Researcher: The target is an Ig-like domain-containing protein from Microbacterium, possibly just one domain of it: MLRALDPAESPASDAYRVPWHVDRDDPAHPLIVNESPDALTYVRIHVADGDHAPDRESWGRMGPGESRELCLCGCDLDDTTVTITWFRADGELEWAWAFVL

The starting binder is a nanobody, numbered sequentially rather than by an antibody scheme: QVQLQESGGGLVQAGGSLRLSCAASGSTSNIFLMGWYRQAPGKEREFVAGINLLGRTNYADSVKGRFTISRDNAKNTVYLQMNSLKPEDTAVYYCAVVLLTIDGGYPVPAGVPDYWGQGTQVTVSS

Where does it sit?

Modeller: Its CDR3 lies along the target's strand from Trp95 to Phe99 and the loop from Ala15 to Val18, with target Arg24 near one end and Glu94 at the other. The structures and outcomes here are all computed predictions about the interface, not measurements. Each mutant is built on, and compared with, the best design so far, the incumbent.

Researcher: Binder Asn58, in CDR2, has no consistent contact with the target. What does Asn58Asp do?

Modeller: The mutant is predicted to bind better and becomes the incumbent. Asp58 meets target Met1 and Leu2 and hydrogen-bonds to the Leu2 backbone, while binder Ile102 loses target Val100. A carboxylate is a good acceptor, which may help it hold the target's N-terminus.

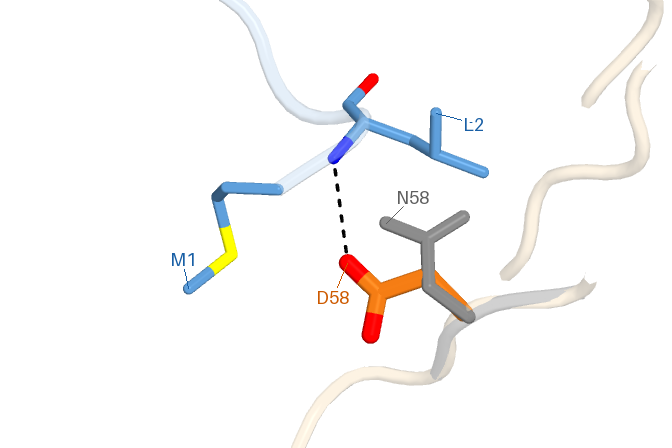
Asn58Asp beside target Met1 and Leu2, the old binder overlaid on the new pose, with the old side chain gray, the new one orange and target residues blue. The close-ups each come from a single predicted structure, whose polar contacts are dashed; the text follows the consensus of the predictions, so the two can differ.

Researcher: In CDR3, Gly104 makes a backbone hydrogen bond to target Trp97, and Tyr106 rests against target Ala15 and Arg17. What about Gly104Trp with Tyr106His?

Modeller: Predicted binding is far worse, and the binder cannot be placed reliably. Tryptophan may not fit where glycine lies so close to the target, and histidine offers less surface than tyrosine, but the two effects cannot be separated.

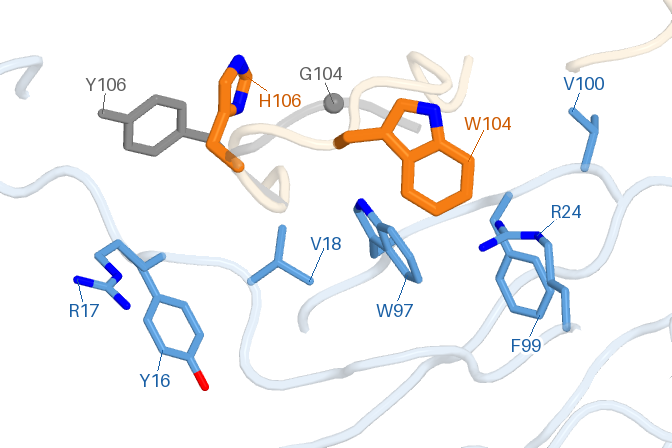
Gly104Trp and Tyr106His with target Tyr16, Arg17, Val18, Arg24 and Trp97.

Researcher: Binder Asp103 forms a salt bridge with target Arg24, bonds to the backbones of Ala98 and Val100, and touches Phe99. Suppose Asp103Ser comes with Tyr106Gly, at the tyrosine beside target Ala15 and Arg17.

Modeller: That mutant is predicted to bind far more weakly, with no dependable pose. It gives up a charge pair and an aromatic ring at once, and either loss could be responsible.

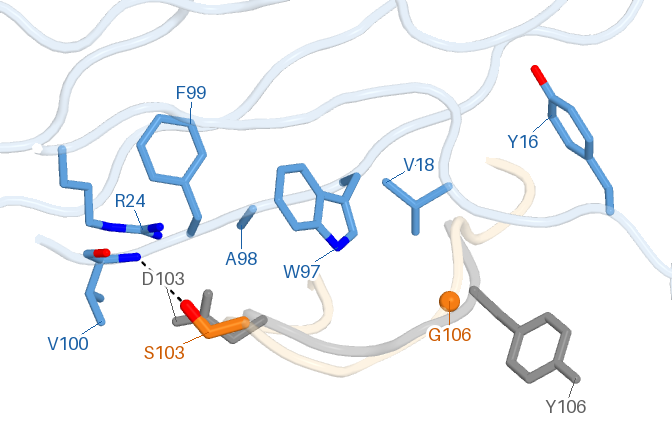
Asp103Ser and Tyr106Gly with target Tyr16, Val18, Arg24, Ala98 and Phe99.

Researcher: Pro107 in CDR3 sits among target Tyr16, Arg17, Val18, Trp86 and Trp95. How does Pro107Ala fare?

Modeller: It is predicted to bind more tightly, and is carried forward. Ala107 still touches Tyr16 and both tryptophans, and adds a backbone hydrogen bond with Tyr16. Proline has no amide hydrogen to donate, so supplying one plausibly explains the gain, even though binder Tyr37 and Phe47 lose contact with the target's N-terminal segment.

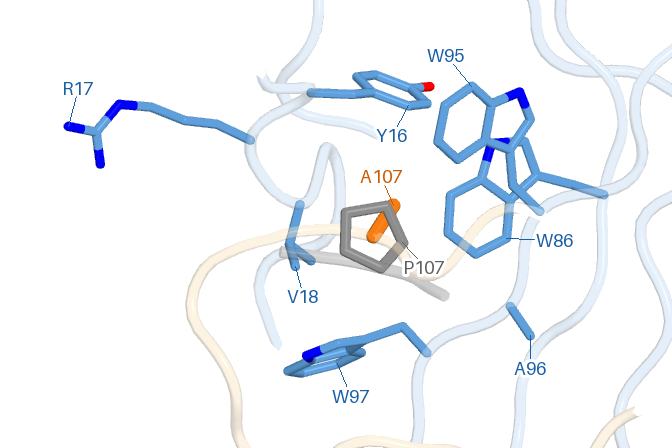
Pro107Ala among target Tyr16, Val18, Trp86 and Trp95.

Researcher: Asn52 in CDR2 hydrogen-bonds to target Glu94, and Gly105 in CDR3 pairs backbones with target Val18. What happens with Asn52Thr and Gly105Val?

Modeller: The pair is predicted to bind worse. Thr52 touches target Leu2 instead of bonding to Glu94. Val105 keeps the backbone bond and adds contact with target Arg17. The lost hydrogen bond may be the cost, though valine could also strain the loop.

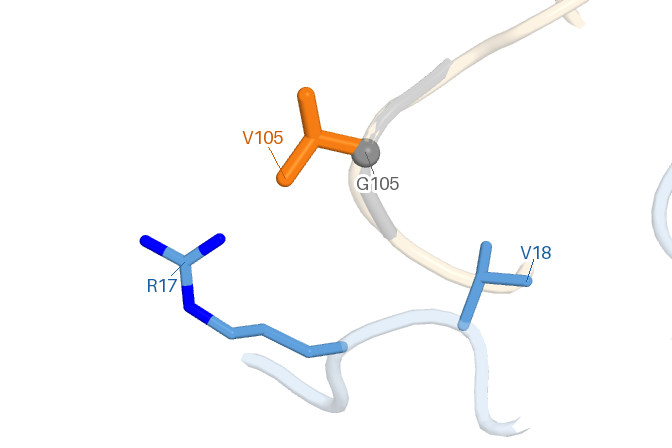
Gly105Val beside target Arg17 and Val18.

Researcher: And Pro113His, late in CDR3, where the proline makes no regular target contact?

Modeller: The prediction is much weaker binding. His113 reaches target Leu2 and Ala4, while binder Phe32 loses target Glu94. Proline restricts the backbone, so it may be shaping CDR3 in a way that new contacts cannot make up for.

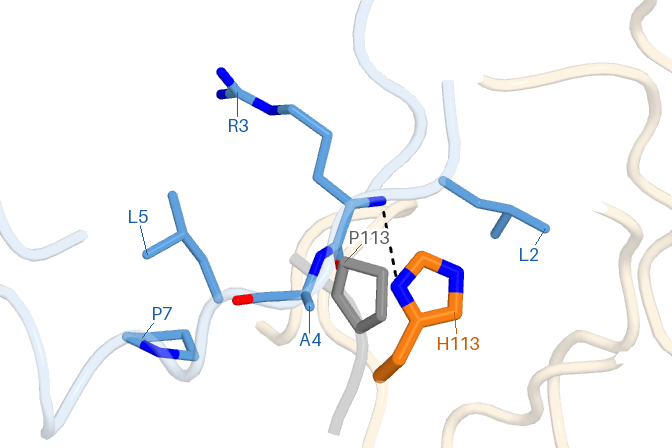
Pro113His near target Leu2, Arg3, Ala4 and Leu5.

Researcher: What about Asn52Thr alone, at the residue that bonds to target Glu94?

Modeller: This too is predicted to bind worse. Thr52 has no lasting target contact, and its neighbours rearrange: among other shifts, binder Leu53 loses target His46, and binder Leu54 trades target Arg44 for Pro54. Asparagine's amide probably reaches Glu94 where the shorter threonine cannot. This change could account for the earlier pair's decline without Gly105Val.

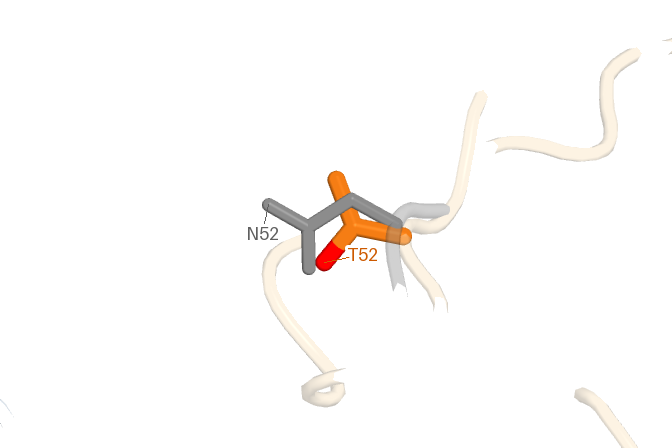
Asn52Thr, the old binder overlaid on the new pose, with no target residue close enough to draw.

Researcher: Take Asp103Met with Ala110Met. Binder Asp103 engages target Arg24, Ala98 and Phe99, while Ala110 lies against target Glu94 and pairs with its backbone.

Modeller: Together they are predicted to bind far worse, and no trustworthy pose emerges. Methionine cannot form the salt bridge at 103 and may be too bulky at 110. Neither explanation is isolated.

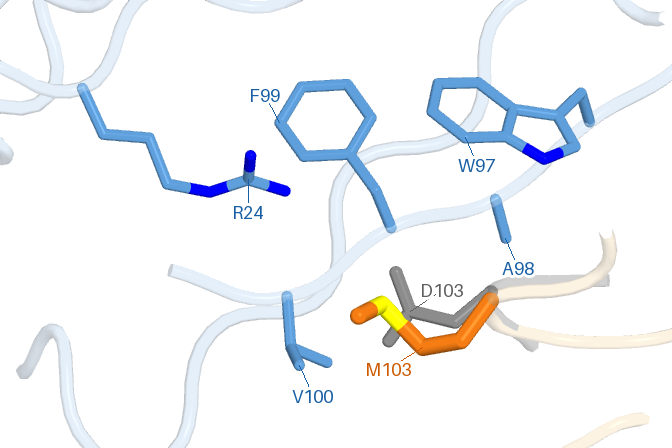
Asp103Met with target Arg24, Trp97, Ala98 and Phe99.

Researcher: Binder Ala107 bonds to the backbone of target Tyr16 and nestles against Tyr16, Trp86 and Trp95. What does Ala107Ser do?

Modeller: One added hydroxyl makes predicted binding far weaker, leaving the pose uncertain. Serine can offer the same backbone bond, so the likely problem is burying a polar group among aromatic rings. Nonpolar proline and alanine both sit there.

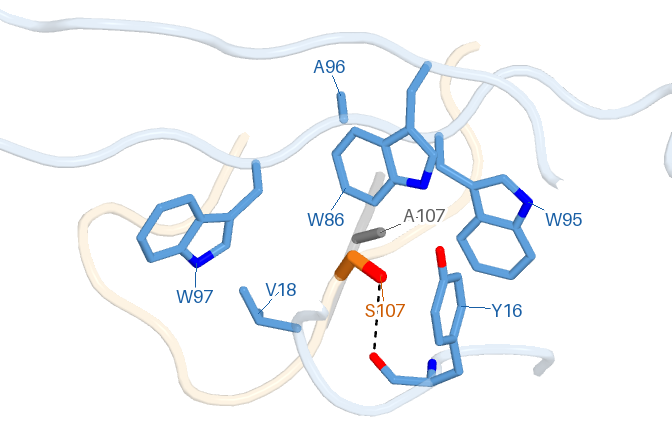
Ala107Ser among target Tyr16, Val18, Trp86 and Trp95.

Researcher: How about Tyr106Gly with Pro109Ser? The binder's tyrosine covers target Ala15 and Arg17, and its proline touches target Leu93 and Trp95.

Modeller: This mutant is predicted to bind much more weakly. Gly106 only grazes target Tyr16, Val18 and Trp97, and binder Phe32 loses Glu94. Since Ser109 keeps both of proline's partners, the missing tyrosine ring is the likelier cause.

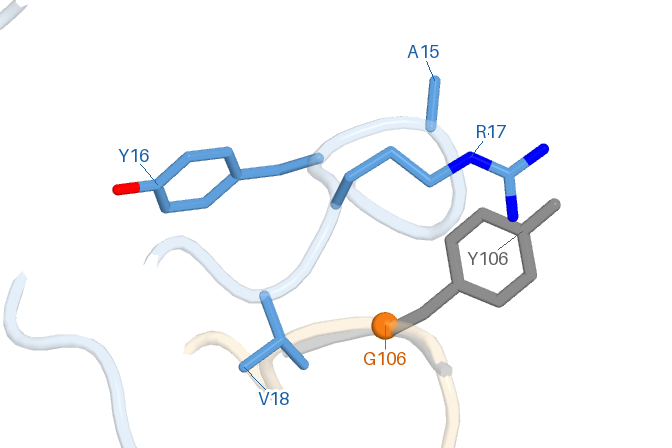
Tyr106Gly beside target Ala15, Tyr16, Arg17 and Val18.

Researcher: Leu33 in CDR1 has no persistent target contact, and Val112 in CDR3 just brushes target Leu5. What comes of Leu33Thr and Val112Ser?

Modeller: The mutant is predicted to bind better, and both changes join the incumbent. Thr33 skims target Leu2, and Ser112 skims Leu5 and Pro11. Binder Asp58 regains its hold on Met1 and Leu2, and Ala110 also meets Leu2. Smaller, polar residues may let the target's N-terminus settle closer, but neither can be credited alone.

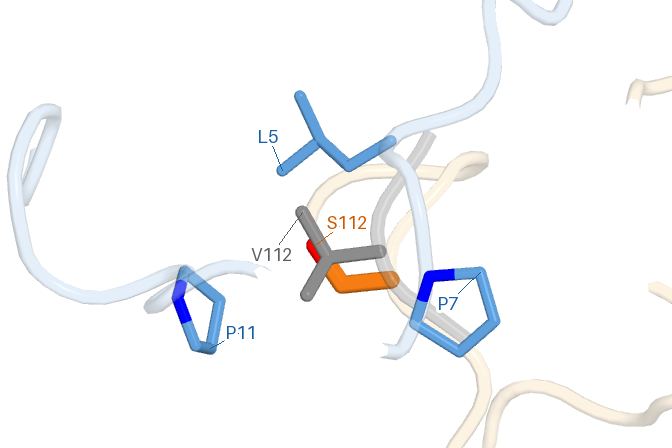
Val112Ser near target Leu5, Pro7 and Pro11.

Researcher: Consider Leu99Ala with Gly105Val. Binder Leu99 makes no regular contact, and Gly105 pairs with the backbone of target Val18.

Modeller: Weaker binding is predicted. Ala99 also stays off the target, and Val105 again keeps its bond and touches Arg17. Binder Asn52 loses its bond to target Glu94, and Phe32 moves from Glu94 and Trp95 toward Thr83. Leu99 may support the loops internally, or valine may distort CDR3.

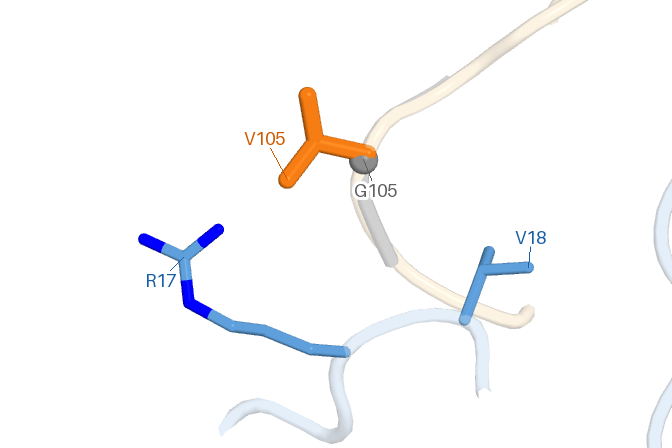
Gly105Val with target Arg17 and Val18.

Researcher: Binder Leu100 touches target Thr83, Ala96 and Ala98, and Pro109 touches target Leu93 and Trp95. What about Leu100Ile with Pro109Ser?

Modeller: This pair is predicted to bind more tightly and becomes the incumbent. Ile100 lies along target Ala96, Trp97 and Ala98, and Ser109 retains Leu93 and Trp95. Binder Arg56 gains contact with target Glu94, while Asp58 leaves the N-terminus. Branched isoleucine may fit the strand better, though either change could be helping. Serine's acceptability here also points to Tyr106Gly as the earlier trouble.

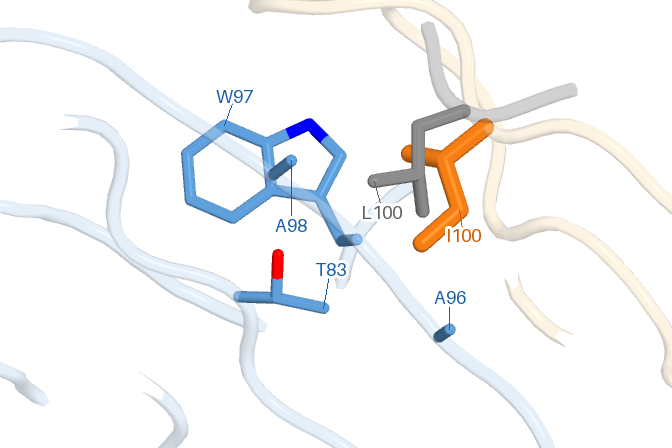
Leu100Ile against target Thr83, Ala96, Trp97 and Ala98.

Researcher: What does Ala110Arg do, where the binder's alanine touches target Glu94 and pairs with its backbone?

Modeller: It is predicted to bind far worse. Arg110 touches target Leu93, but loses the backbone bond and forms no salt bridge with Glu94. Binder Phe32 also slips off Glu94 and Trp95. The long side chain probably prevents the close approach that backbone pairing needs.

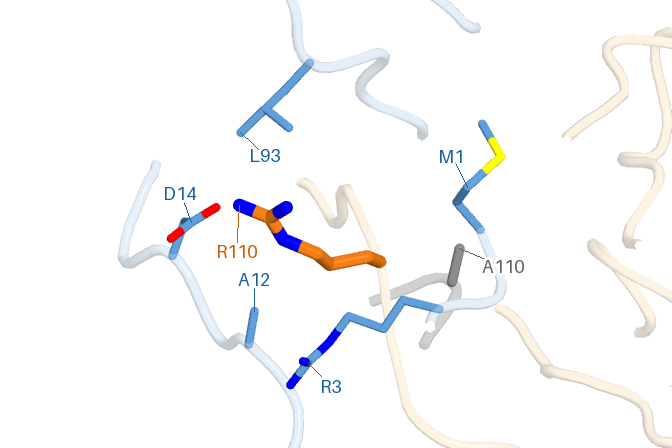
Ala110Arg near target Met1, Arg3, Asp14 and Leu93, the old binder overlaid on the new pose.

Researcher: Leu54 in CDR2 touches target Arg44, His46, Arg56 and Thr85, with a backbone bond to that Arg56. What if Leu54Arg comes with Ala110Asn, at the alanine paired with target Glu94?

Modeller: Predicted binding falls sharply. Arg54 still touches target Arg44 and His46, but brings a positive charge close to Arg44. Asn110 loses the backbone bond and scarcely reaches Leu93 and Glu94. Repulsion and crowding may both contribute.

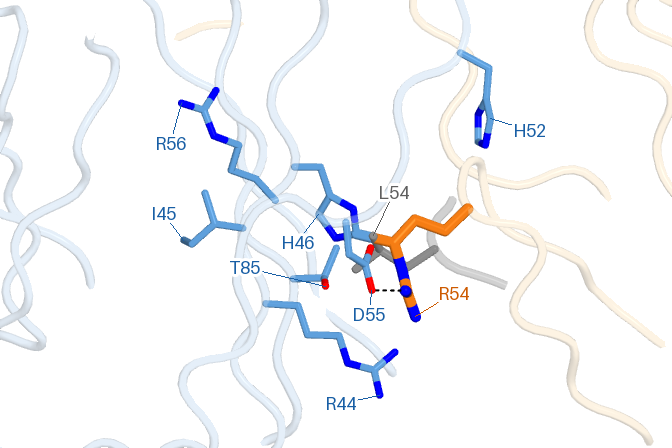
Leu54Arg among target Arg44, His46, Arg56 and Thr85.

Researcher: Binder Val108 pairs backbones with target Ala96. How does Val108Tyr do?

Modeller: The mutant is predicted to bind far more weakly. The backbone bond survives, but the pose shifts: binder Phe32 loses target Glu94 and Trp95, and Leu53 loses Thr83. The large ring may be accommodated only by moving the binder.

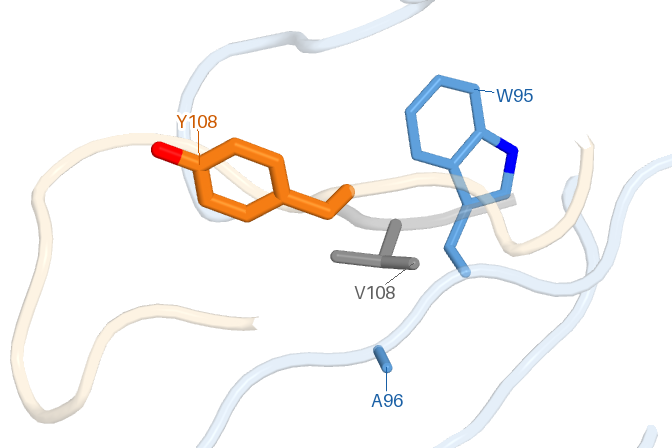
Val108Tyr beside target Trp95 and Ala96.

Researcher: Phe32 in CDR1 spans target Thr85, Glu94, Trp95 and Ala96, while binder Pro113 has no consistent contact. What about Phe32Val and Pro113Asp?

Modeller: Much worse binding is predicted. Val32 only just reaches Ala96, and Asp113 finds no partner. Valine seems too small to cover the ring's footprint, but replacing Pro113 with histidine is costly by itself, so losing the proline may matter too.

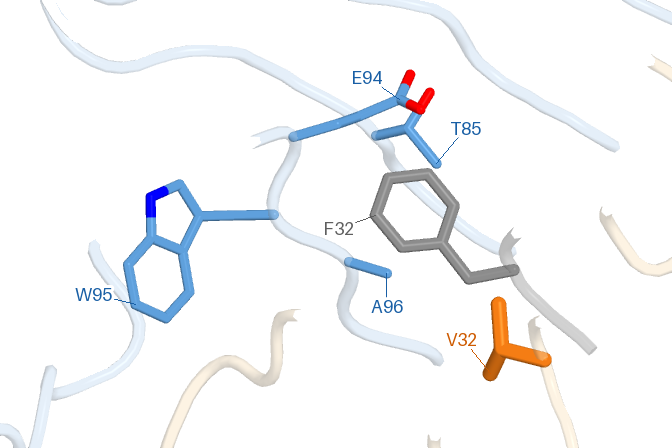
Phe32Val with target Thr85, Glu94, Trp95 and Ala96.

Researcher: The binder's own Arg56, in CDR2, touches target Tyr42 and Phe87 and forms a salt bridge with Glu94. What does Arg56Phe do?

Modeller: It is predicted to bind about as well, so the incumbent stays. Phe56 leaves those partners and rests against target Arg44. A ring beside arginine may compensate, or the salt bridge may contribute little.

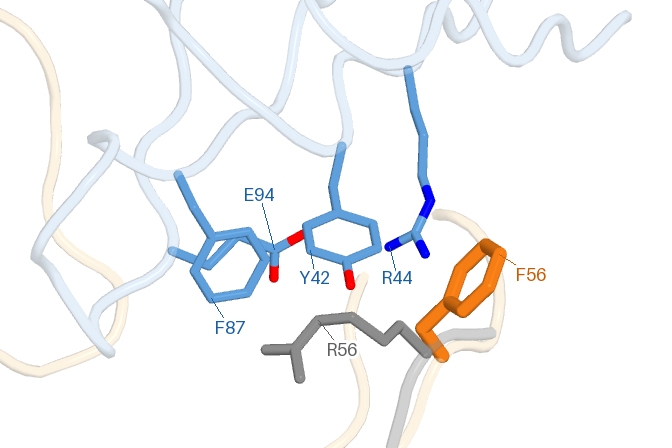
Arg56Phe among target Tyr42, Arg44, Phe87 and Glu94.

Researcher: Binder Ser109 touches target Leu93 and Trp95, and Ser112 now has no regular contact. What about Ser109Gly with Ser112Ala?

Modeller: They are predicted to bind worse. Gly109 makes only faint contacts, including those with Leu93 and Trp95, and Ala112 brushes target Leu5. Binder Phe32 again loses Glu94 and Trp95. Glycine may remove packing and loosen the loop, though its share is unresolved.

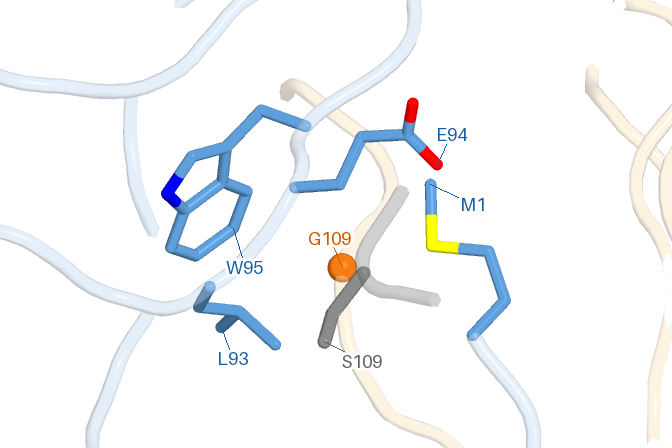
Ser109Gly near target Met1, Leu93, Glu94 and Trp95.

Researcher: Which design comes out best overall?

Modeller: The one carrying Leu33Thr, Asn58Asp, Leu100Ile, Pro107Ala, Pro109Ser and Val112Ser. It is predicted to bind far better than the start, with a confidently modelled interface: QVQLQESGGGLVQAGGSLRLSCAASGSTSNIFTMGWYRQAPGKEREFVAGINLLGRTDYADSVKGRFTISRDNAKNTVYLQMNSLKPEDTAVYYCAVVLITIDGGYAVSAGSPDYWGQGTQVTVSS

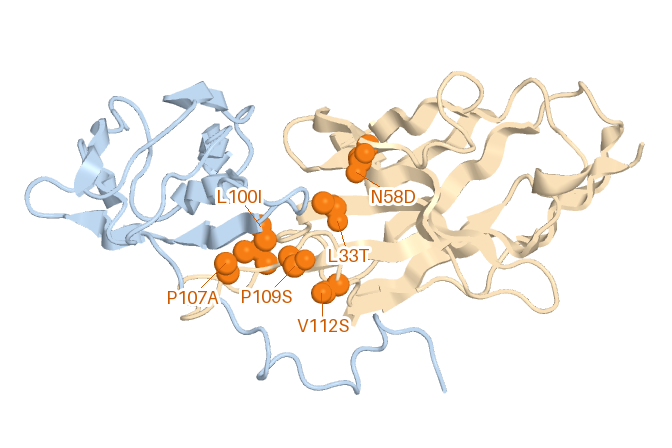
The whole final complex, target pale blue and binder pale orange, with side chains that differ from the start as orange spheres.

Researcher: What does this target want from a binder?

Modeller: The predictions favor a CDR3 that hydrogen-bonds through its backbone on two sides: binder positions 103, 104, 108 and 110 to the target's Glu94 to Ala98 stretch, and 105 and 107 to target Val18 and Tyr16. Position 107 suits a small nonpolar residue with a free backbone amide, and 108 and 110 suit compact side chains.

They also favor Asn52 for target Glu94, and Pro113, apparently for loop shape. With less certainty, because these positions change only in pairs, they favor an acid at 103 facing target Arg24, aromatic rings at 32 and 106, glycines at 104 and 105, and hydrophobic residues at 54 and 100. Position 56 accepts arginine or phenylalanine, and 109 accepts proline or serine. Asp58, Thr33 and Ser112 arrive with predicted gains but make no steady contact in the final model.

The predictions argue against a hydroxyl at 107, bulk at 108 or 110, and probably a positive charge at 54 beside target Arg44.